# Side-chain substitutions in a minibinder against a Nudix hydrolase

The target was a Nudix hydrolase domain-containing protein from Corynebacterium.

Target sequence: MPIPDFILKLRSKIGHDPLWLPAVTAVVIRDVPADAPLWAVPEVLMVRRVDNGEWTPVCGITEPGEEPHVTAVREVKEETGLDAKVEALLGVGAVGPVTYGNGDVSSYMDTAMRLSVVGDDVPVVGDDENSDVGWFSVARLPATNPRFRMVIADAVAQMKHPGGFRPRMGYTKRSR

Starting binder: MTKEEYLKEIYDQREKLIDAYKETIKNGGNSEEGKRILKAIIEKFALLQFEYDYWMEEFEAEQ

Folding the sequences together gives this model.
């Protein structure tokens, strides 16, 4: 995703100084068919970053005035071409600071959500920020940041036991 | 869900996967299809272990 206009305006005033921004992690899950074998597992939508080759779920910055579930749907559409809907909140947590190649420093308050596809589930690379997109078995994820492994696991747990799932409060272990 | 409810569910799933593994071996586990199914079952066990670790941490946090 290209840098949002409001970020460009802020950067023109503050340079590389740290920003603290709202962000989302959109965990799009494709479940198994009802008649699938016992050993079938769901798949998660991932994109591959151009800058470092890392696979991640769809992530994005919430625009001013935008609700996080709206951000999640918009970012999935922009990055992958898929229409999706938010099924559940997975949790909230702090991310960063992240220093980018151009020297910018940002930290995030992340809202992680599980989404499902509406209609066609064949993704395309939707912007210049990603080099690839695909569905991956949740049991055989590509190399990815431990936080992303954690939120993908949360999505599977939530999907299997929606009434018993409690959204995660913070990404640091033993956050009581 | 309670810890007891979750444990019953995960043990039931593990038992069914064990049975499926044994049946696959019995019905030609060295065939290409058999090898593929055995590998998928092993991968499902790994996923169940990951889910187990998640829920045990959650149950400990709730006390």
């Amino acid at each position: 995703m290209p840098i949002p206009d409001f970020i460009l305006k802020l950067r023109s005033k503050i340079g590389h100084d740290p920003l603290w921004l709202p962000a989302v992690t959109a965990v799009v899950i494709r479940d198994v068919p009802a008649d699938a074998p016992l050993w079938a597992v769901p798949e998660v939508l991932m994109v591959r970053r151009v800058d470092n080759g890392e696979w991640t779920p769809v992530c994005g910055i919430t625009e001013p005035g935008e609700e996080p579930h709206v951000t999640a749907v918009r970012e999935v559409k922009e990055e992958t071409g898929l229409d999706a809907k938010v099924e559940a909140l997975l949790g909230v947590g702090a991310v960063g600071p992240v220093t980018y190649g151009n020297g910018d420093v940002s930290s995030y308050m992340d809202t992680a959500m599980r989404l499902s596809v509406v209609g066609d589930d064949v993704p395309v690379v939707g912007d210049d920020e990603n080099s690839d997109v695909g569905w991956f078995s949740v049991a055989r994820l590509p190399a990815t940041n431990p936080r992303f492994r954690m939120v993908i696991a949360d999505a599977v747990a939530q999907m299997k036991h929606p009434g018993g799932f409690r959204p995660r409060m913070g990404y640091t272990k033993r956050s009581r | 869900m309670t810890k007891e409810e979750y444990l019953k569910e995960i043990y039931d799933q593990r038992e069914k996967l064990i049975d499926a593994y044994k049946e696959t071996i019995k019905n030609g586990g060295n065939s290409e299809e058999g090898k593929r199914i055995l590998k998928a079952i092993i991968e499902k066990f790994a996923l169940l272990q990951f889910e187990y670790d998640y829920w045990m941490e959650e149950f400990e946090a709730e006390q």

All structures and binding effects described here were computed rather than measured.

## 1. Leu17 to Phe and Glu58 to Asp

Leu17, in the binder's first helix, packed against target Leu38 and Trp39, while Glu58, in the second, only grazed target Arg166. The variant ranked worse than the starting design, which remained the reference. It could not be placed reliably on the target. A phenyl ring may have crowded the leucine's site, although the substitutions were not tested separately.

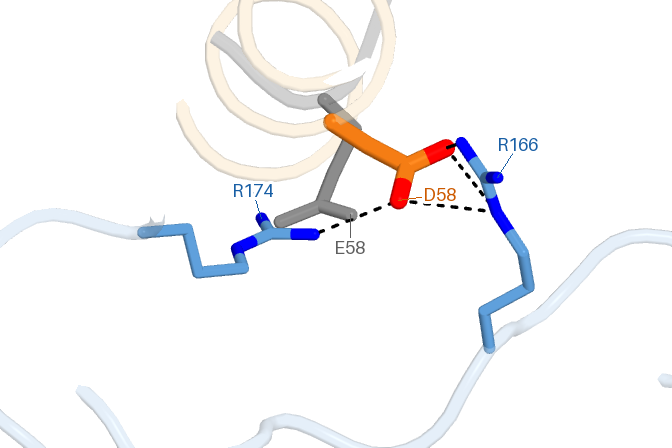
Glu58 to Asp near target Arg166 and Arg174, with the old side chain gray, the new one orange and target residues blue. Dashes in these pictures mark polar contacts in a single prediction; only those that persist from model to model count as bonds in the text.

## 2. Glu62 to Asp

Near the end of helix 2, Glu62 lay against target Arg166 and formed a salt bridge with it. Predicted binding was essentially unchanged, and the reference stood. Aspartate lost the packing but kept the bridge, so the shorter acid apparently served about as well.

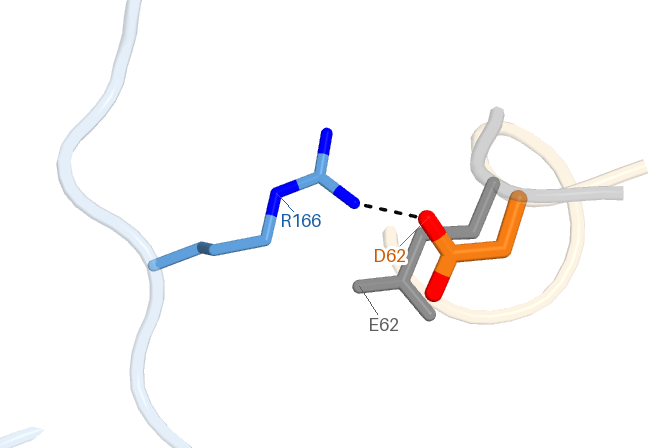
Glu62 to Asp beside target Arg166.

## 3. Leu48 to Pro

Leu48, midway along helix 2, made only glancing contact with target Lys160. The substitution was predicted to diminish binding and was dropped. No dependable binding geometry emerged. Proline lacks a backbone amide hydrogen and probably distorted the helix carrying most of the interface.

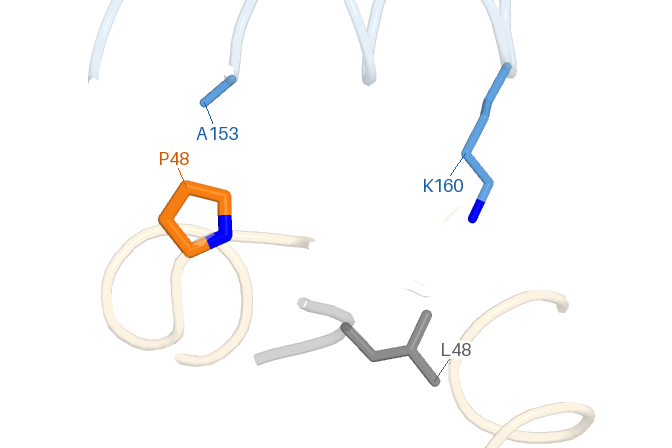
Leu48 to Pro, overlaid on the reference pose, with target Ala153 and Lys160.

## 4. Glu62 to Met

This substitution removed the charge that paired with target Arg166. It was predicted to boost binding greatly, and the variant became the reference. Methionine still packed against the arginine. Elsewhere, binder Tyr6 gained contact with target His161 and binder Tyr54 with target Ala153, while binder Glu9 lost its hydrogen bond to His161. An exposed salt bridge can be worth little, but these contacts do not fully explain so large a gain.

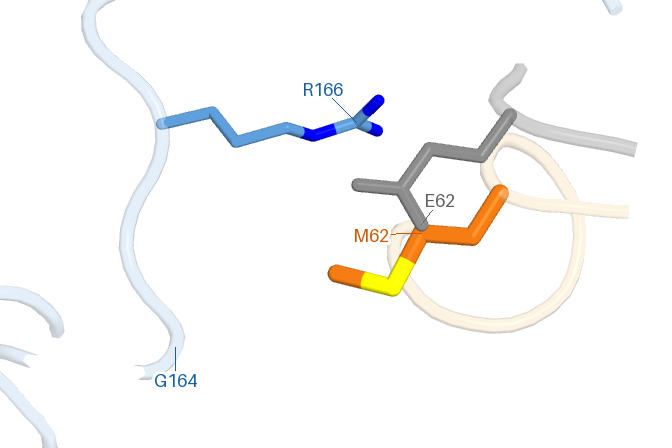
Glu62 to Met with target Gly164 and Arg166.

## 5. Glu9 to Asp and Tyr54 to Glu

Glu9, in helix 1, now just brushed target His161. Tyr54, in helix 2, covered target Ala153, Asp154 and Ala157 and hydrogen-bonded to Asp154. The variant ranked far worse and was discarded. Its position on the target was uncertain. Tyr54 to Glu was the likelier cause, since it removed a ring from the alanines and put negative charge near an aspartate.

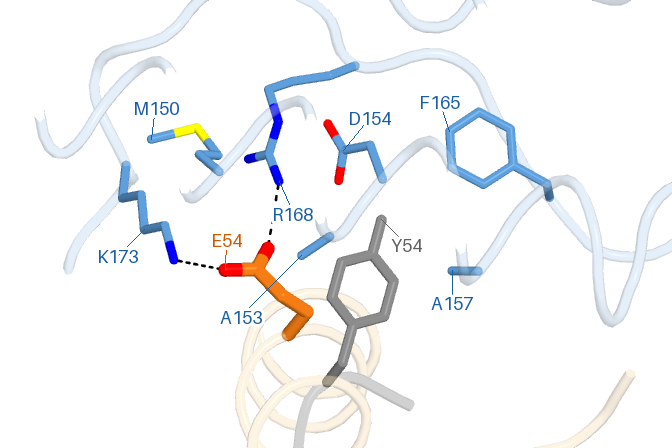
Tyr54 to Glu among target residues including Ala153, Asp154 and Ala157.

## 6. Ile41 to Leu

Ile41, in helix 2, was one of several binder residues surrounding target Trp39. The exchange was predicted to be neutral and was not kept. Leucine maintained the contact, though binder Leu17 and Ala20 lost theirs with the tryptophan. The site seemed to tolerate either branched hydrocarbon.

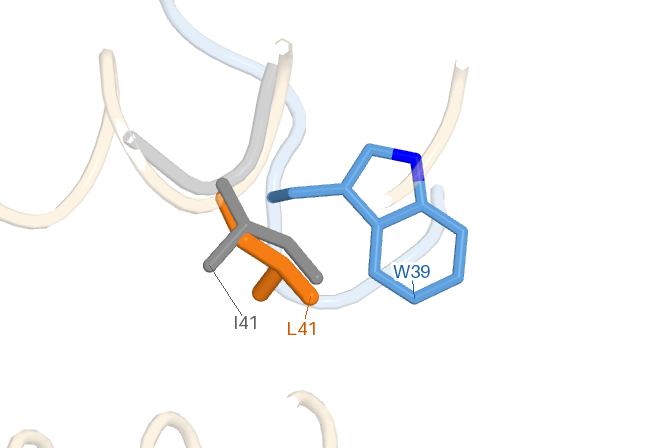
Ile41 to Leu next to target Trp39.

## 7. Met1 to Trp

Met1, in the binder's N-terminal loop, rested on target His161. The variant ranked about level with the reference, which was retained. Tryptophan also lay on the histidine; binder Glu9 regained its hydrogen bond there as binder Tyr6 lost contact. Extra bulk alone apparently offered little.

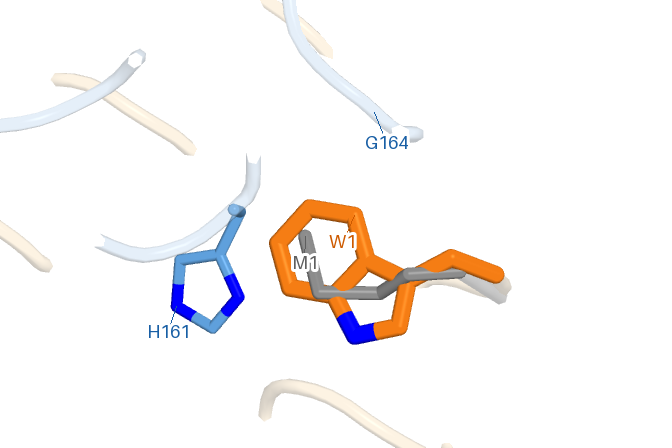
Met1 to Trp with target His161 and Gly164.

## 8. Met1 to Phe and Ser31 to Thr

Met1 contacted target His161, whereas Ser31, in the loop between the binder's helices, had no lasting target contact. Predicted binding was improved, and both substitutions entered the reference. Phe1 reached target Gly164 as well as His161, while Thr31 stayed off the interface. Binder Glu9 and Tyr6 traded contacts as in the previous variant. A phenyl ring may fit this patch better than methionine or the larger tryptophan, but threonine could also have contributed.

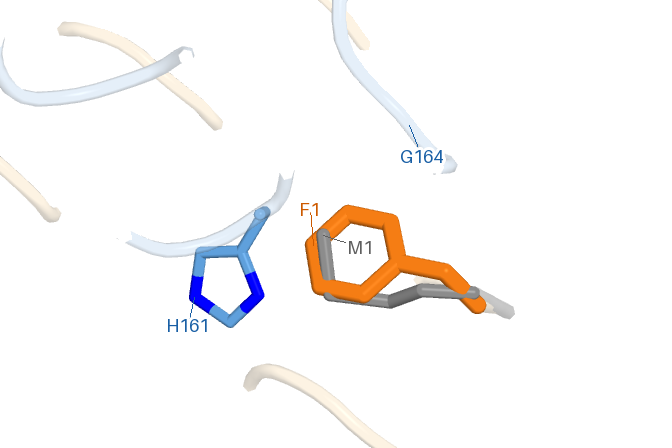
Met1 to Phe with target His161 and Gly164.

## 9. Tyr6 to Phe and Phe50 to Met

In the reference, Tyr6 in helix 1 skimmed target His161, and Phe50 in helix 2 made no consistent target contact. The pair was predicted to be beneficial and was carried forward. Phe6 remained marginal, but Met50 packed against target Ala139. Binder Glu43 lost its packing with target Ala139 and Arg140, and binder Glu9 lost its hydrogen bond. Flexible methionine perhaps reached a surface that the rigid ring could not, though neither substitution was isolated.

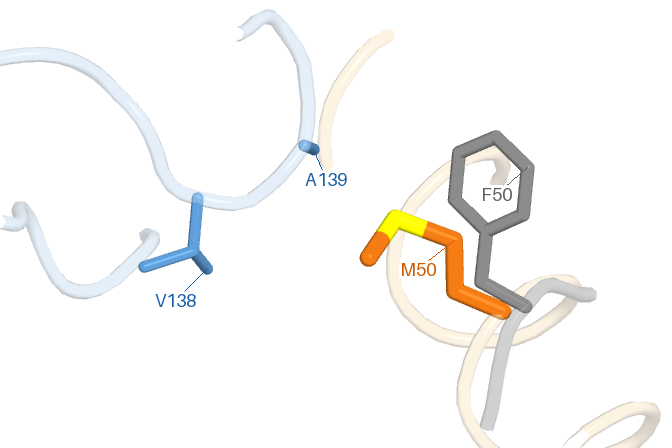
Phe50 to Met near target Val138 and Ala139.

## 10. Phe1 to Met and Leu47 to Phe

Phe1 spanned target His161 and Gly164, and Leu47 in helix 2 touched target Val41. Predicted binding was about the same, so the reference was unchanged. Phe47 contacted target Val41, Pro42, Val138, Val156 and Lys160. However, Met1 no longer reached Gly164, and binder Glu51 lost its packing and salt bridge with Lys160. Gains and losses may have cancelled.

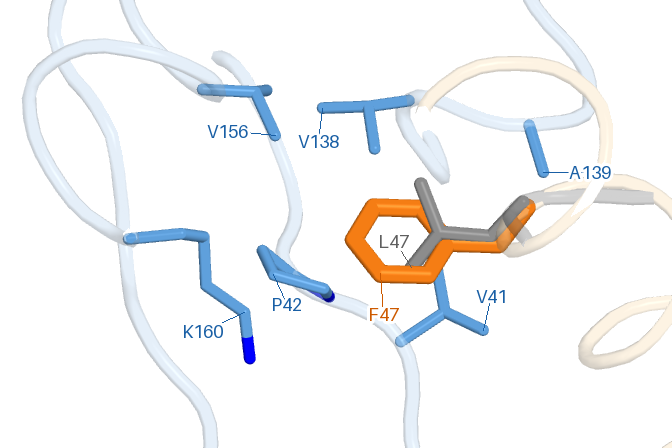
Leu47 to Phe among target Val41, Pro42, Val138, Ala139, Val156 and Lys160.

## 11. Phe6 to Leu and Leu17 to Phe

Phe6 lay at the fringe of target His161, while Leu17 sat against target Leu38 and Trp39. The variant ranked far worse and was rejected. As with the earlier Phe17 variant, no reliable pose was found. That recurrence suggested crowding at position 17, although losing the ring at position 6 may have added to the cost.

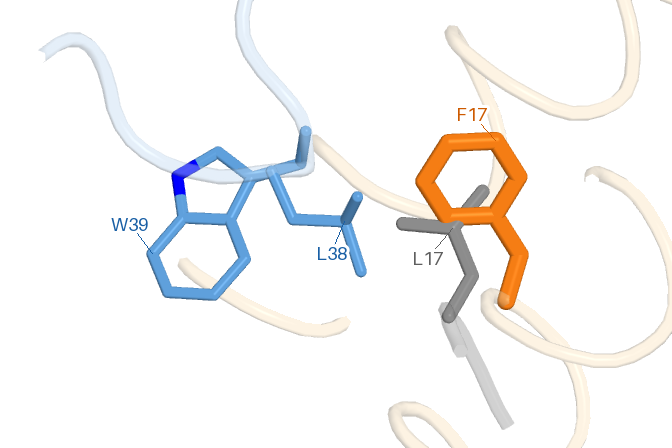
Leu17 to Phe beside target Leu38 and Trp39.

## 12. Ala40 to Val and Tyr54 to Asp

Ala40 in helix 2 packed against target Trp39, and Tyr54 against target Ala153, Asp154 and Ala157. Together the substitutions were predicted to be strongly deleterious, and neither was kept. The binder's placement became uncertain. An acid at position 54 again faced likely repulsion from Asp154, while valine, bulkier and less helix-friendly than alanine, may have crowded the tryptophan.

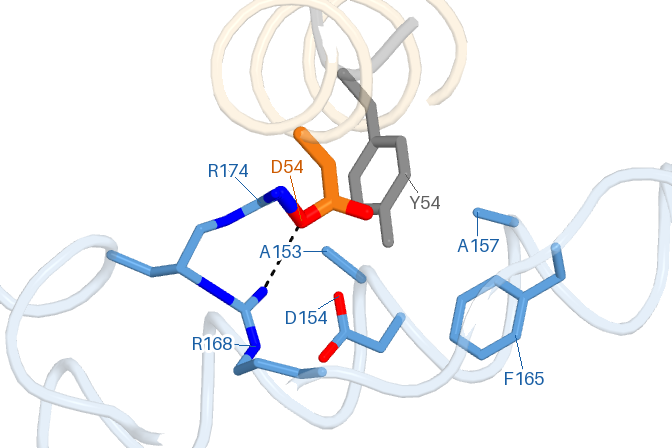
Tyr54 to Asp with target residues including Ala153, Asp154, Ala157 and Phe165.

## 13. Phe6 to Tyr and Glu43 to Asp

Phe6 grazed target His161. Glu43, in helix 2, hydrogen-bonded to target Ser137 and formed a salt bridge with target Arg140. Predicted binding was reduced, and the reference stayed. Tyr6 remained peripheral, and Asp43 kept the bridge but lost the hydrogen bond, probably through its shorter reach. Binder Met50 also left target Ala139, and binder Lys39 came near the like-charged Arg140. Restoring tyrosine may have contributed too.

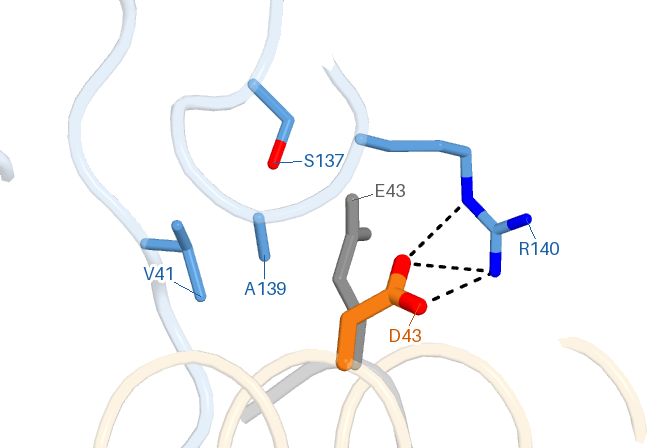
Glu43 to Asp with target Val41, Ser137, Ala139 and Arg140.

## 14. Phe6 to Asp and Glu57 to Asp

Phe6 had only its light contact with target His161, and Glu57 in helix 2 had no persistent target partner. The substitutions were predicted to diminish binding sharply and were set aside. Neither aspartate gained a contact. Binder Met50 shifted from target Ala139 to Ala153, and binder Glu51 lost its salt bridge to target Lys160. Aspartate forms helices poorly, so the cause may have lain within the binder's own fold.

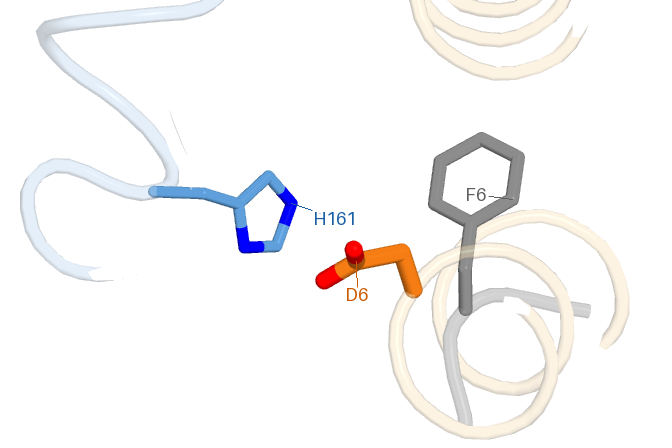
Phe6 to Asp near target His161.

## 15. Lys44 to Val and Met50 to Asp

Lys44, in helix 2, packed against target Trp39 and Val41 and hydrogen-bonded to the backbone of target Ala40, despite lying near the positive target Lys160. Met50 touched target Ala139. The variant ranked far worse and was not adopted. It yielded no trustworthy pose. Valine could not supply lysine's reach or side-chain hydrogen bond, and aspartate put charge at a nonpolar contact; either could have been responsible.

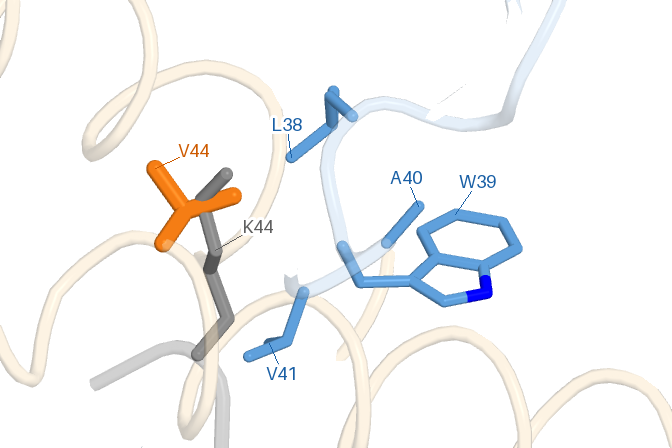
Lys44 to Val, overlaid on the reference pose, with target Leu38, Trp39, Ala40 and Val41.

## 16. Glu9 to Pro and Trp55 to Ser

Glu9 lightly touched target His161, while Trp55 in helix 2 covered target Ala157, His161 and Gly164. Predicted binding was greatly reduced, and the reference was kept. Pro9 had no stable target contact, Ser55 only grazed His161, and binder Phe1 lost its packing on that histidine. Removing the indole probably uncovered the patch, and proline may have disrupted helix 1.

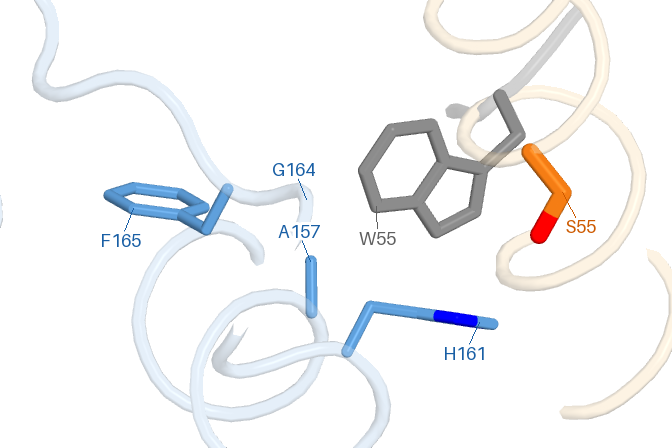
Trp55 to Ser with target Ala157, His161, Gly164 and Phe165.

## The resulting design and what the target favors

The best design was variant 9, which ranked far better than the start and had a confidently predicted interface. It carried Met1 to Phe, Tyr6 to Phe, Ser31 to Thr, Phe50 to Met and Glu62 to Met.

Final binder: FTKEEFLKEIYDQREKLIDAYKETIKNGGNTEEGKRILKAIIEKFALLQMEYDYWMEEFEAMQ

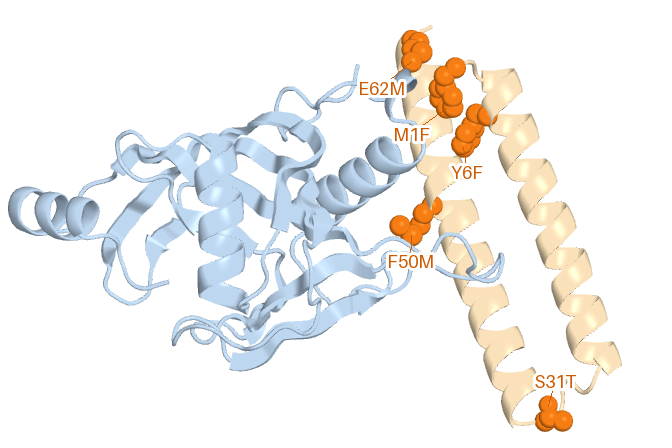
The whole final complex, with the target pale blue, the binder pale orange and side chains that differ from the start as orange spheres.

The predictions favored nonpolar cover on two target patches. Around target Leu38, Trp39 and Val41, this came from binder Leu17, Ala20, Ile37, Ala40, Ile41 and Leu47, together with the long side chains of Lys16 and Lys44. Over the target surface from Ala153 to Gly164, it came from the rings of binder Tyr54, Trp55 and Phe1, with Tyr54 also hydrogen-bonding to target Asp154.

Between the patches, the favored design placed Met50 against target Ala139, Glu43 against target Ser137 and Arg140, and Glu51 against target Lys160. Methionine was preferred to either acid at binder position 62, the clearest isolated gain, although it made no steady target contact in the final model.

The predictions argued against proline within the helices, acids at binder positions 6, 50 and 54, larger side chains at 17 and 40, and shorter ones at 43, 44 and 55. Apart from proline at 48, these warnings rested on paired substitutions and remain inferences.